User: How does an antibody grip a mostly helical surface where leucine, valine and isoleucine lie among charged glutamates and lysines? The target is small ribosomal subunit protein bS6 from an unclassified Spirochaetota.

Target sequence: MRPYELTVIFPTEEELYRPAKESVSATLKELGGEIVKEDELGERQLAYEIKDRMRGRYVLYVYKLPPEKVIAAEKVFKLETNILKYLFIRAED

Starting antibody Fv: VH: DVQLQESGPGLVKPSQSLSLTCSVTGYNKKIMALWNWIRQFPGNKLEWMGYIGVSGRTDYNPSLKNRVSITRDTSKNQFFLKLNSVTAEDTARYYCTRYLVALDYWGQGTLVTVSA VL: DIVMTQSQKFMSTSVGDRVSITCKASQNINSYLAWYQQKPGQSPKLLIYSASSRFTGVPDRFTGSGSGTDFTLTINNMKSEDLADYFCQQDYSFPYTFGAGTKLELK

This is the structural model for those sequences.
């Protein structure tokens, strides 16, 4: 198991943001992810429009996952309306 | 653990609608799994029919999109298949399944026969 | 649609054999391939996901290999309980599609 940094951008509306944020965490745990940290980084302007939005709420997730489970997470994250963007990066530790 | 069970009428007349229910034990509404319907024809051919996701998003096999709809009732941990205007070619065993790493949990399947 | 081809519908085998079942995709699907086992009267059960990763509880005599368009499921030291239908399935893009299956039979 290796640590991954996952940055996720959500809609700004609390009623969309909060459930989607919790869904990412629950999904990573179901895949067997071991939490290192989850940081709410706040609302920011996007460099370009994503799914008809110019602003998003950023969250940093740091989880330990096998590489094949990162692929599985990406496959379901890309289908979710309330995830504007996501990026997994393998952390060096 | 997640368990799925299909239910519904086993016999449907041509031109009518087929309606099935999938009941899920151990459902966690927060997990971004896809909840799918898959059917298996006589001769064992498997066909993916469509899914409903955690946010309610659906997508359907293009061969069926005009006839198929998938809905859910999250308060009862159920999701549903409706297939309109059935013919004998829709006779199959229908499965509900969860997708996360792949189609990892399947119901037992229910046989639906379309016959006059 | 991505067509998944299992060129052998039937394979004769014996207990203890090493058996290889092939699956070919009509286009590159990277490693987005799963293998399922189905015994008579039962629903399919997941064996392999992501081409080579064993699902929980699957014996290590089952191995998956391949990427791109050509994939193989190998059963080492075949056992009588392994007599079943085997299906490949791509989860690269919708609609998800399955191979027609390969039935393992006793020689």
């Amino acid at each position: 198991m290796r640590p991954y940094e996952l940055t996720v951008i959500f809609p700004t509306e609390e009623e969309l943001y909060r459930p989607a944020k919790e869904s990412v965490s629950a999904t990573l745990k179901e895949l067997g992810g071991e939490i290192v940290k989850e940081d709410e980084l706040g609302e920011r302007q996007l460099a370009y429009e994503i799914k008809d939005r110019m602003r998003g709420r950023y969250v940093l997730y740091v989880y330990k996952l096998p590489p094949e489970k990162v692929i599985a997470a990406e496959k379901v994250f890309k289908l979710e309306t309330n995830i504007l963007k996501y990026l997994f990066i393998r952390a060096e530790d | 653990d997640v368990q799925l069970q299909e239910s519904g009428p086993g016999l449907v007349k041509p031109s009518q609608s087929l309606s099935l229910t999938c009941s899920v034990t151990g459902y966690n509404k927060k997990i971004m799994a896809l909840w799918n319907w898959i059917r298996q024809f006589p001769g064992n051919k498997l066909e993916w029919m469509g899914y409903i996701g955690v946010s309610g998003r659906t997508d359907y096999n293009p061969s069926l999109k005009n006839r198929v709809s998938i809905t859910r009732d999250t308060s009862k941990n159920q999701f549903f298949l409706k297939l309109n205007s059935v013919t004998a070619e829709d006779t199959a065993r229908y499965y509900c399944t969860r997708y996360l790493v792949a189609l990892d949990y399947w119901g037992q399947g229910t046989l639906v026969t379309v016959s006059a | 649609d991505i067509v998944m081809t299992q060129s052998q519908k039937f394979m004769s085998t014996s207990v203890g054999d090493r058996v290889s079942i092939t699956c070919k995709a009509s286009q590159n699907i990277n490693s987005y391939l799963a293998w399922y086992q189905q015994k008579p009267g039962q629903s399919p059960k997941l064996l392999i996901y992501s081409a080579s990763s064993r699902f929980t509880g699957v014996p290590d005599r089952f191995t998956g290999s391949g990427s791109g368009t050509d994939f193989t499921l190998t059963i080492n030291n075949m056992k009588s309980e392994d007599l079943a239908d085997y299906f490949c399935q791509q989860d690269y893009s919708f609609p998800y599609t399955f191979g027609a299956g390969t039935k393992l039979e006793l020689k």

Advisor: It has to cover the nonpolar side chains while leaving the charges either a partner or access to water. At the start, heavy Met32 and Leu100 lie against nonpolar patches, while heavy Lys30, heavy Arg98 and light Asp91 form salt bridges with target Glu22, Glu30 and Lys75, respectively. Numbering is sequential along each chain, not by an antibody scheme. Every structure, and every verdict on whether binding rises, falls or holds, is computed rather than measured.

User: Each candidate is compared with the best design so far, the incumbent. What does heavy Leu100→Pro do?

Advisor: The predicted effect is strongly negative. In CDR-H3, the leucine rests against target Glu30, Leu31 and Val76, whereas the proline candidate cannot be placed reliably on the target. Proline has less reach and restricts the backbone, so it may both remove packing and distort the loop.

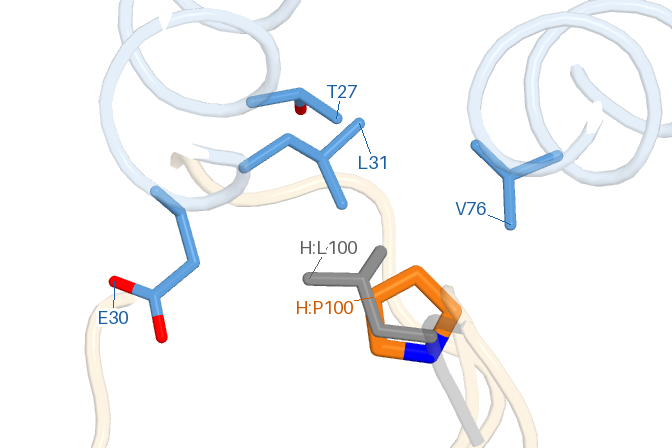
Heavy Leu100→Pro, with the old side chain in gray, the new one in orange, and target Thr27, Glu30, Leu31 and Val76 in blue. Each close-up shows one of several predicted models, with close polar atoms joined by dashes; the description keeps to bonds found in a majority of the models.

User: What about heavy Tyr51→Glu?

Advisor: It too has a large negative predicted effect. This CDR-H2 tyrosine only grazes target Leu79, and the mutant yields no trustworthy binding geometry. So faint a contact hardly explains the loss. The ring may support neighboring loops, or a charge may be poorly tolerated here.

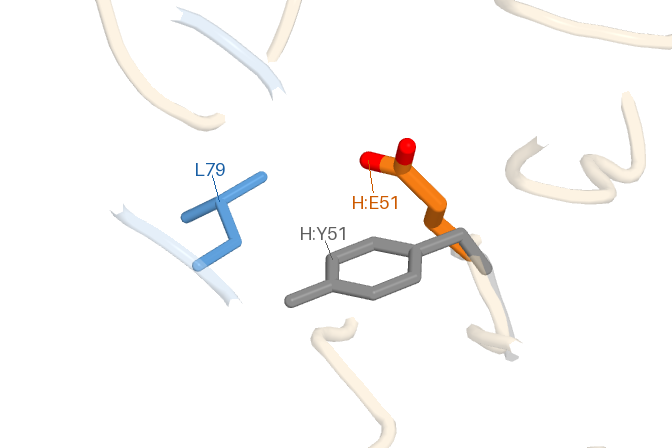
Heavy Tyr51→Glu near target Leu79, with the candidate superimposed on the earlier design's pose.

User: And light Tyr49→Phe?

Advisor: The predicted effect is neutral, so tyrosine stays. This framework residue lies against target Glu68, and phenylalanine keeps that contact while also meeting Lys69. The hydroxyl appears to contribute little.

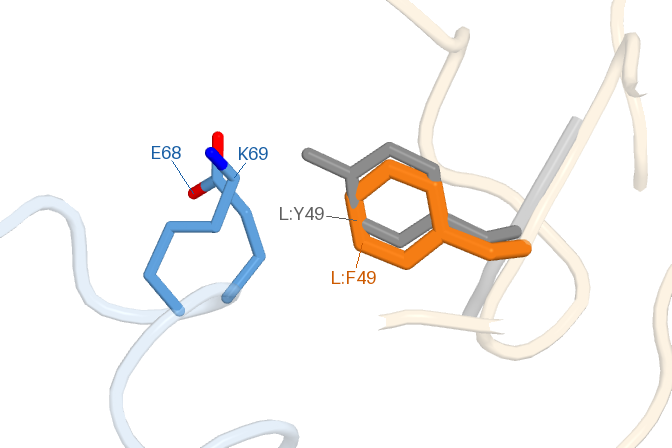
Light Tyr49→Phe beside target Glu68 and Lys69.

User: How does heavy Leu34→Met fare?

Advisor: The prediction is negative, and the starting design remains the incumbent. Either side chain at this CDR-H1 position touches target Leu79, so the contacts do not explain the difference. Methionine's greater flexibility is one possible cost.

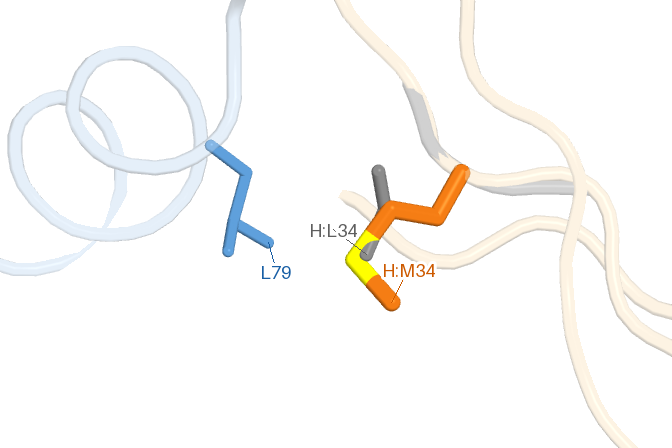
Heavy Leu34→Met beside target Leu79.

User: What happens with heavy Ile31→Ser?

Advisor: The predicted effect is positive, and this candidate becomes the incumbent. Isoleucine in CDR-H1 leans on target Ala26 and Glu30, while serine trades that packing for a hydrogen bond to Glu30. A small hydroxyl group plausibly suits the carboxylate better than a branched hydrocarbon, which screens it from water without offering a partner.

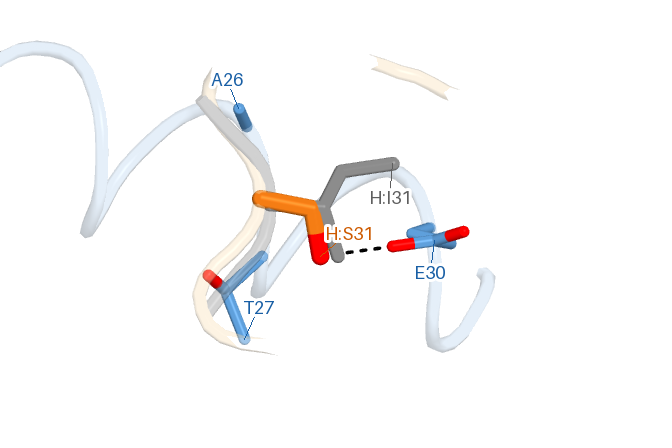
Heavy Ile31→Ser with target Ala26, Thr27 and Glu30.

User: With heavy Ser31 in place, what does heavy Val54→Asn do?

Advisor: It comes out negative in the prediction. Valine in CDR-H2 brushes target Ser23 and Glu80, and asparagine brushes only Ser23. Hydrogen bonds also disappear elsewhere, from heavy Ser31 to target Glu30 and from heavy Ser55 to target Glu80. Valine may therefore help position the loops despite its marginal contact.

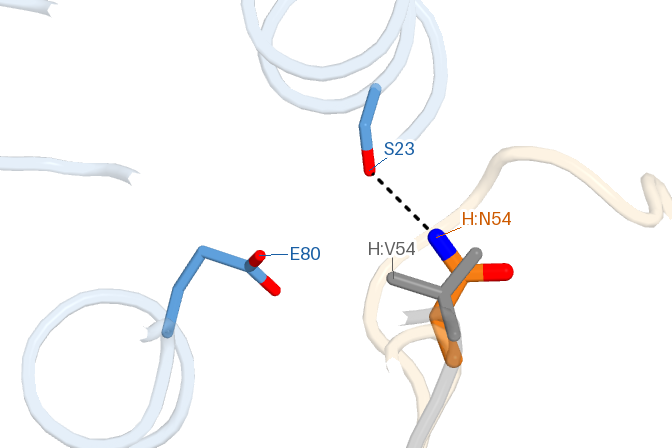
Heavy Val54→Asn near target Ser23 and Glu80.

User: What about heavy Met32→Leu?

Advisor: Predicted binding is essentially unchanged, and methionine is retained. From CDR-H1 it nestles among target Ser23, Val24, Thr27, Val76, Phe77, Glu80 and Ile83. Leucine no longer reaches Val24 or Ile83 but keeps the rest, including a backbone hydrogen bond to Thr27, while heavy Lys30 gains packing against target Glu22. The pocket seems to accept either nonpolar shape.

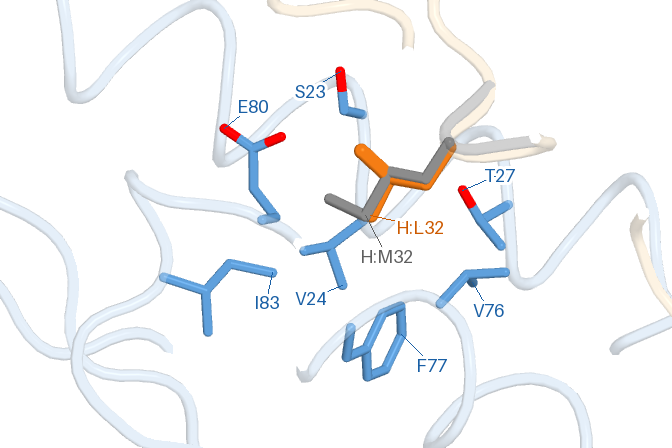
Heavy Met32→Leu among target Ser23, Val24, Thr27, Val76, Phe77, Glu80 and Ile83.

User: And heavy Leu34→Ala/Tyr99→Trp together?

Advisor: The pair has a strongly negative predicted effect. Alanine gives up leucine's contact with target Leu79. In CDR-H3, Tyr99 hydrogen bonds to target Lys75 and touches Val76, whereas tryptophan lies against Lys75, Val76 and Leu79 without that bond. Heavy Ser55 also loses its bond to target Glu80, although light Tyr49 and Ser53 gain contact with target Lys69 and Glu68. Added packing apparently fails to cover the losses, but neither mutation can be blamed alone.

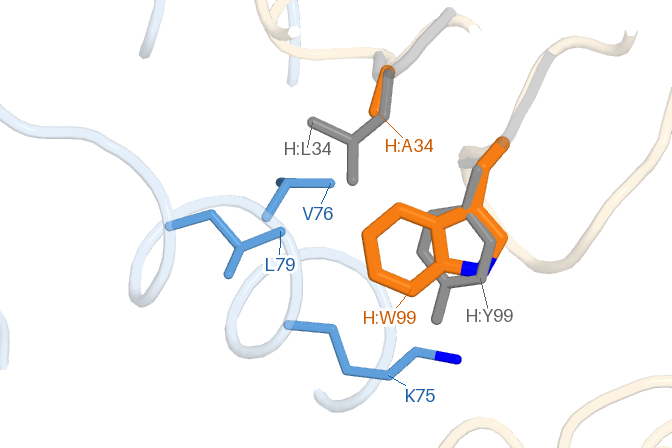
Heavy Leu34→Ala/Tyr99→Trp with target Lys75, Val76 and Leu79.

User: What does heavy Ser31→Gly do?

Advisor: Its predicted effect is negative, so serine stays. Glycine merely skims target Ser23, Ala26, Thr27 and Glu30, and the hydrogen bond to Glu30 is gone, though heavy Asn28 now rests against that glutamate. This suggests that serine's value lies in its hydroxyl and not just its small size.

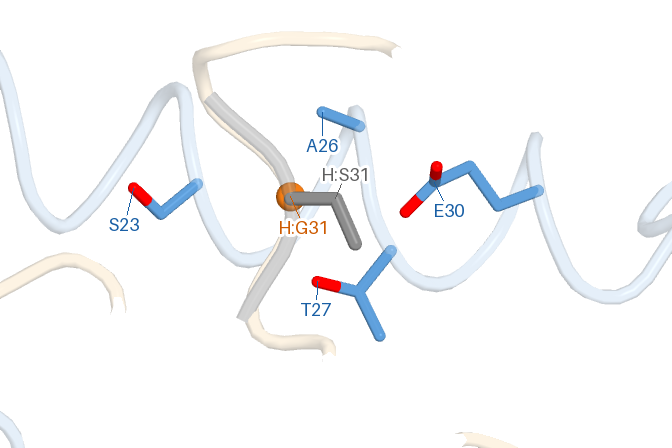
Heavy Ser31→Gly near target Ser23, Ala26, Thr27 and Glu30.

User: How about heavy Arg57→Asn?

Advisor: The prediction is positive, and Asn57 joins Ser31 in the incumbent's heavy chain. Arginine in CDR-H2 lies against target Leu79 and hydrogen bonds to its backbone. Asparagine keeps the bond without the packing, and light Tyr49 gains contact with target Lys69. A short amide may make the same bond with less flexibility to surrender.

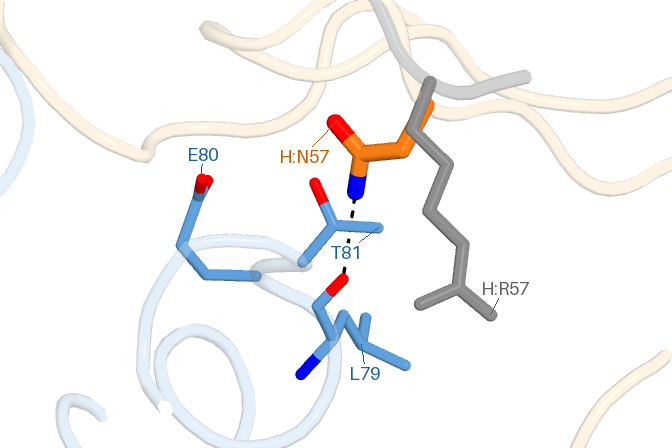
Heavy Arg57→Asn beside target Leu79, Glu80 and Thr81.

User: What comes of light Ser50→Ile/Tyr96→Ile?

Advisor: Together they have a positive predicted effect, and both are carried forward. Ser50 in CDR-L2 scarcely reaches target Glu68, while isoleucine settles against Glu68 and Ile71. Position 96 in CDR-L3 has no persistent target contact before or after, and heavy Leu34 loses its contact with target Leu79. The new nonpolar packing is a plausible source of the gain, but an indirect contribution from position 96 cannot be separated from it.

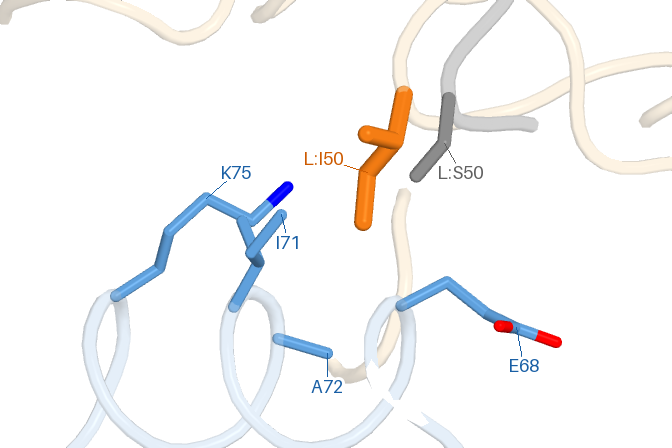
Light Ser50→Ile with target Glu68, Ile71, Ala72 and Lys75.

User: And heavy Tyr99→Trp/Leu100→Met?

Advisor: The predicted effect is negative, and large. Tryptophan touches target Lys75 and Val76 but lacks tyrosine's hydrogen bond to the lysine. Methionine keeps target Glu30 and Leu31 while exchanging Val76 for Thr27. Heavy Val101 also loses its backbone hydrogen bond to target Lys75, although heavy Ser31 gains contact with target Ala26. Depriving the lysine of polar partners may be costly, but the share of each mutation is unknown.

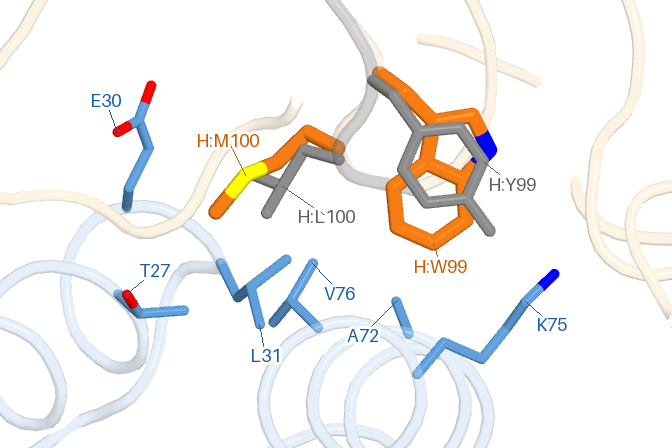
Heavy Tyr99→Trp/Leu100→Met with target Thr27, Glu30, Leu31, Ala72, Lys75 and Val76.

User: What does light Ser53→Pro do?

Advisor: It makes no appreciable difference to the prediction, and the incumbent stands. Serine and proline both sit against target Glu68. This part of CDR-L2 seems to tolerate a constrained backbone, unlike heavy position 100.

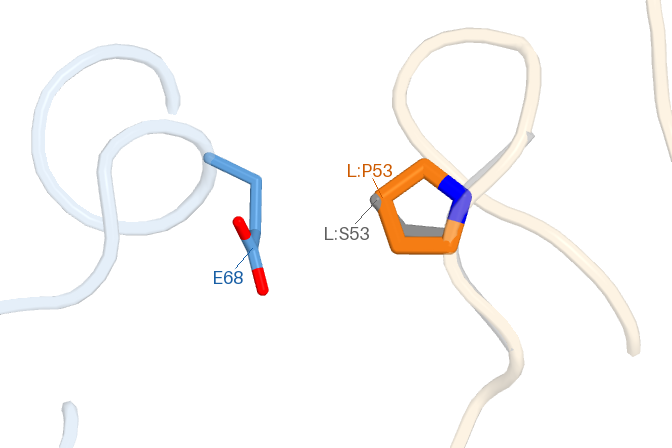
Light Ser53→Pro beside target Glu68.

User: How does heavy Tyr51→Asn fare?

Advisor: A negative effect is predicted. In the incumbent the tyrosine now rests against target Leu79, and asparagine makes no lasting target contact. Since a neutral amide and the earlier glutamate both fall short, the ring's bulk probably matters, whatever charge adds to the penalty.

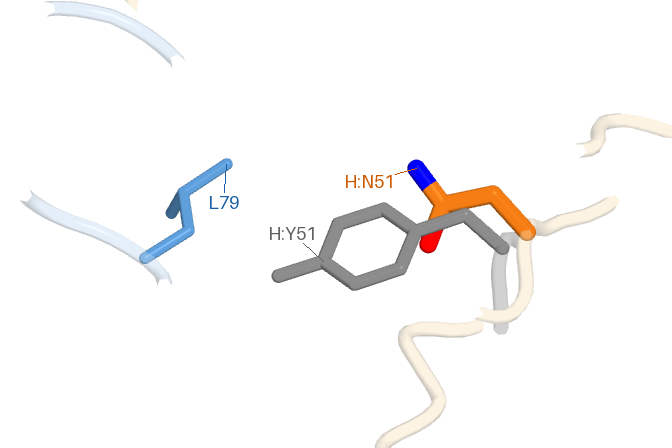
Heavy Tyr51→Asn near target Leu79.

User: What about heavy Tyr99→Asp?

Advisor: The predicted effect is negative. Aspartate forms a salt bridge with target Lys75 in place of tyrosine's hydrogen bond, and heavy Leu100 gains a backbone hydrogen bond to that lysine. However, position 99 no longer covers target Val76, and light Tyr32 loses its packing against Lys75. Pairing the charge apparently does not repay the lost aromatic contacts.

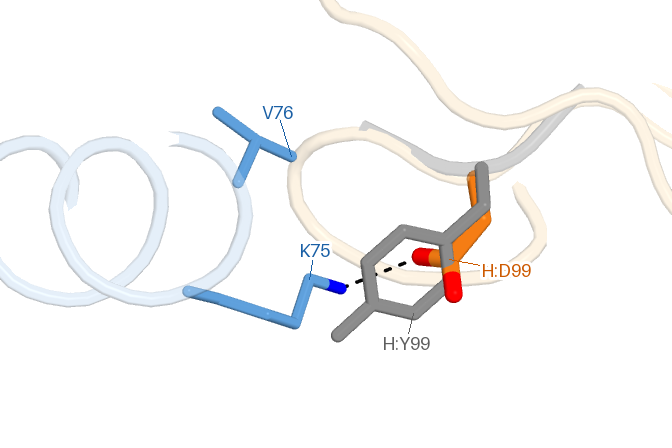
Heavy Tyr99→Asp with target Lys75 and Val76.

User: And heavy Asn28→Gly/Arg98→Ser?

Advisor: This pair is negative in the prediction and is not kept. Position 28 in CDR-H1 exchanges a glancing contact with target Ala26 for one with Glu30. In CDR-H3, serine loses arginine's salt bridge to target Glu30 and finds no stable contact, while heavy Ser31 gains packing against target Ala26. The missing bridge is a reasonable explanation, though no candidate isolates it.

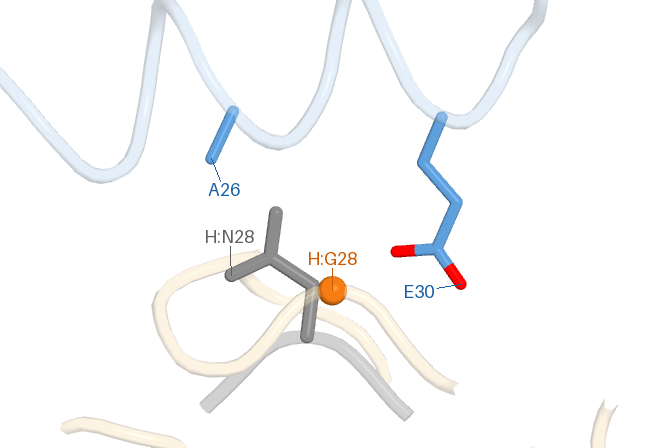
Heavy Asn28→Gly near target Ala26 and Glu30.

User: Which design is best overall?

Advisor: It is the incumbent carrying heavy Ile31→Ser/Arg57→Asn and light Ser50→Ile/Tyr96→Ile. Its predicted binding is far better than the starting design's, and its interface is modelled with confidence.

Final design: VH: DVQLQESGPGLVKPSQSLSLTCSVTGYNKKSMALWNWIRQFPGNKLEWMGYIGVSGNTDYNPSLKNRVSITRDTSKNQFFLKLNSVTAEDTARYYCTRYLVALDYWGQGTLVTVSA VL: DIVMTQSQKFMSTSVGDRVSITCKASQNINSYLAWYQQKPGQSPKLLIYIASSRFTGVPDRFTGSGSGTDFTLTINNMKSEDLADYFCQQDYSFPITFGAGTKLELK

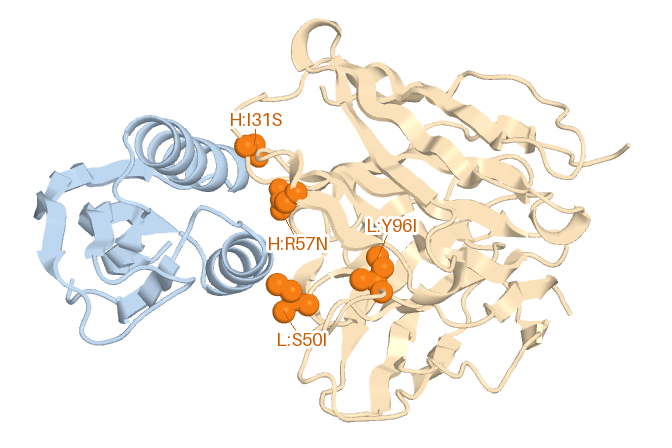
The whole final complex, with the target in pale blue, the binder in pale orange and the side chains that differ from the start as orange spheres.

User: What does this target want from a binder?

Advisor: The predictions favor nonpolar packing interspersed with well-placed polar partners. Heavy position 32 takes methionine or leucine against target Val76 and Phe77, and heavy Leu100 covers target Leu31 and Val76. The rings of heavy Tyr51 and light Phe94 meet target Leu79. Light position 49 takes tyrosine or phenylalanine beside target Glu68, and light Ile50, favored together with light Ile96, reaches target Ile71.

Among the polar groups, target Glu30 pairs with the hydroxyl of heavy Ser31 and the charge of heavy Arg98. Target Lys75 is held by heavy Tyr99, the backbone of heavy Val101 and light Asp91. Heavy Lys30, Ser55 and Asn57 serve target Glu22, Glu80 and the Leu79 backbone, respectively.

On the heavy chain, the predictions disfavor proline at 100, smaller polar residues at 51, glycine at 31, methionine at 34, asparagine at 54 and aspartate at 99. They also disfavor the paired mutations that introduce Trp99 or remove Arg98. Around target Lys75 in particular, they favor keeping hydrogen bonding and aromatic packing together over trading one for the other.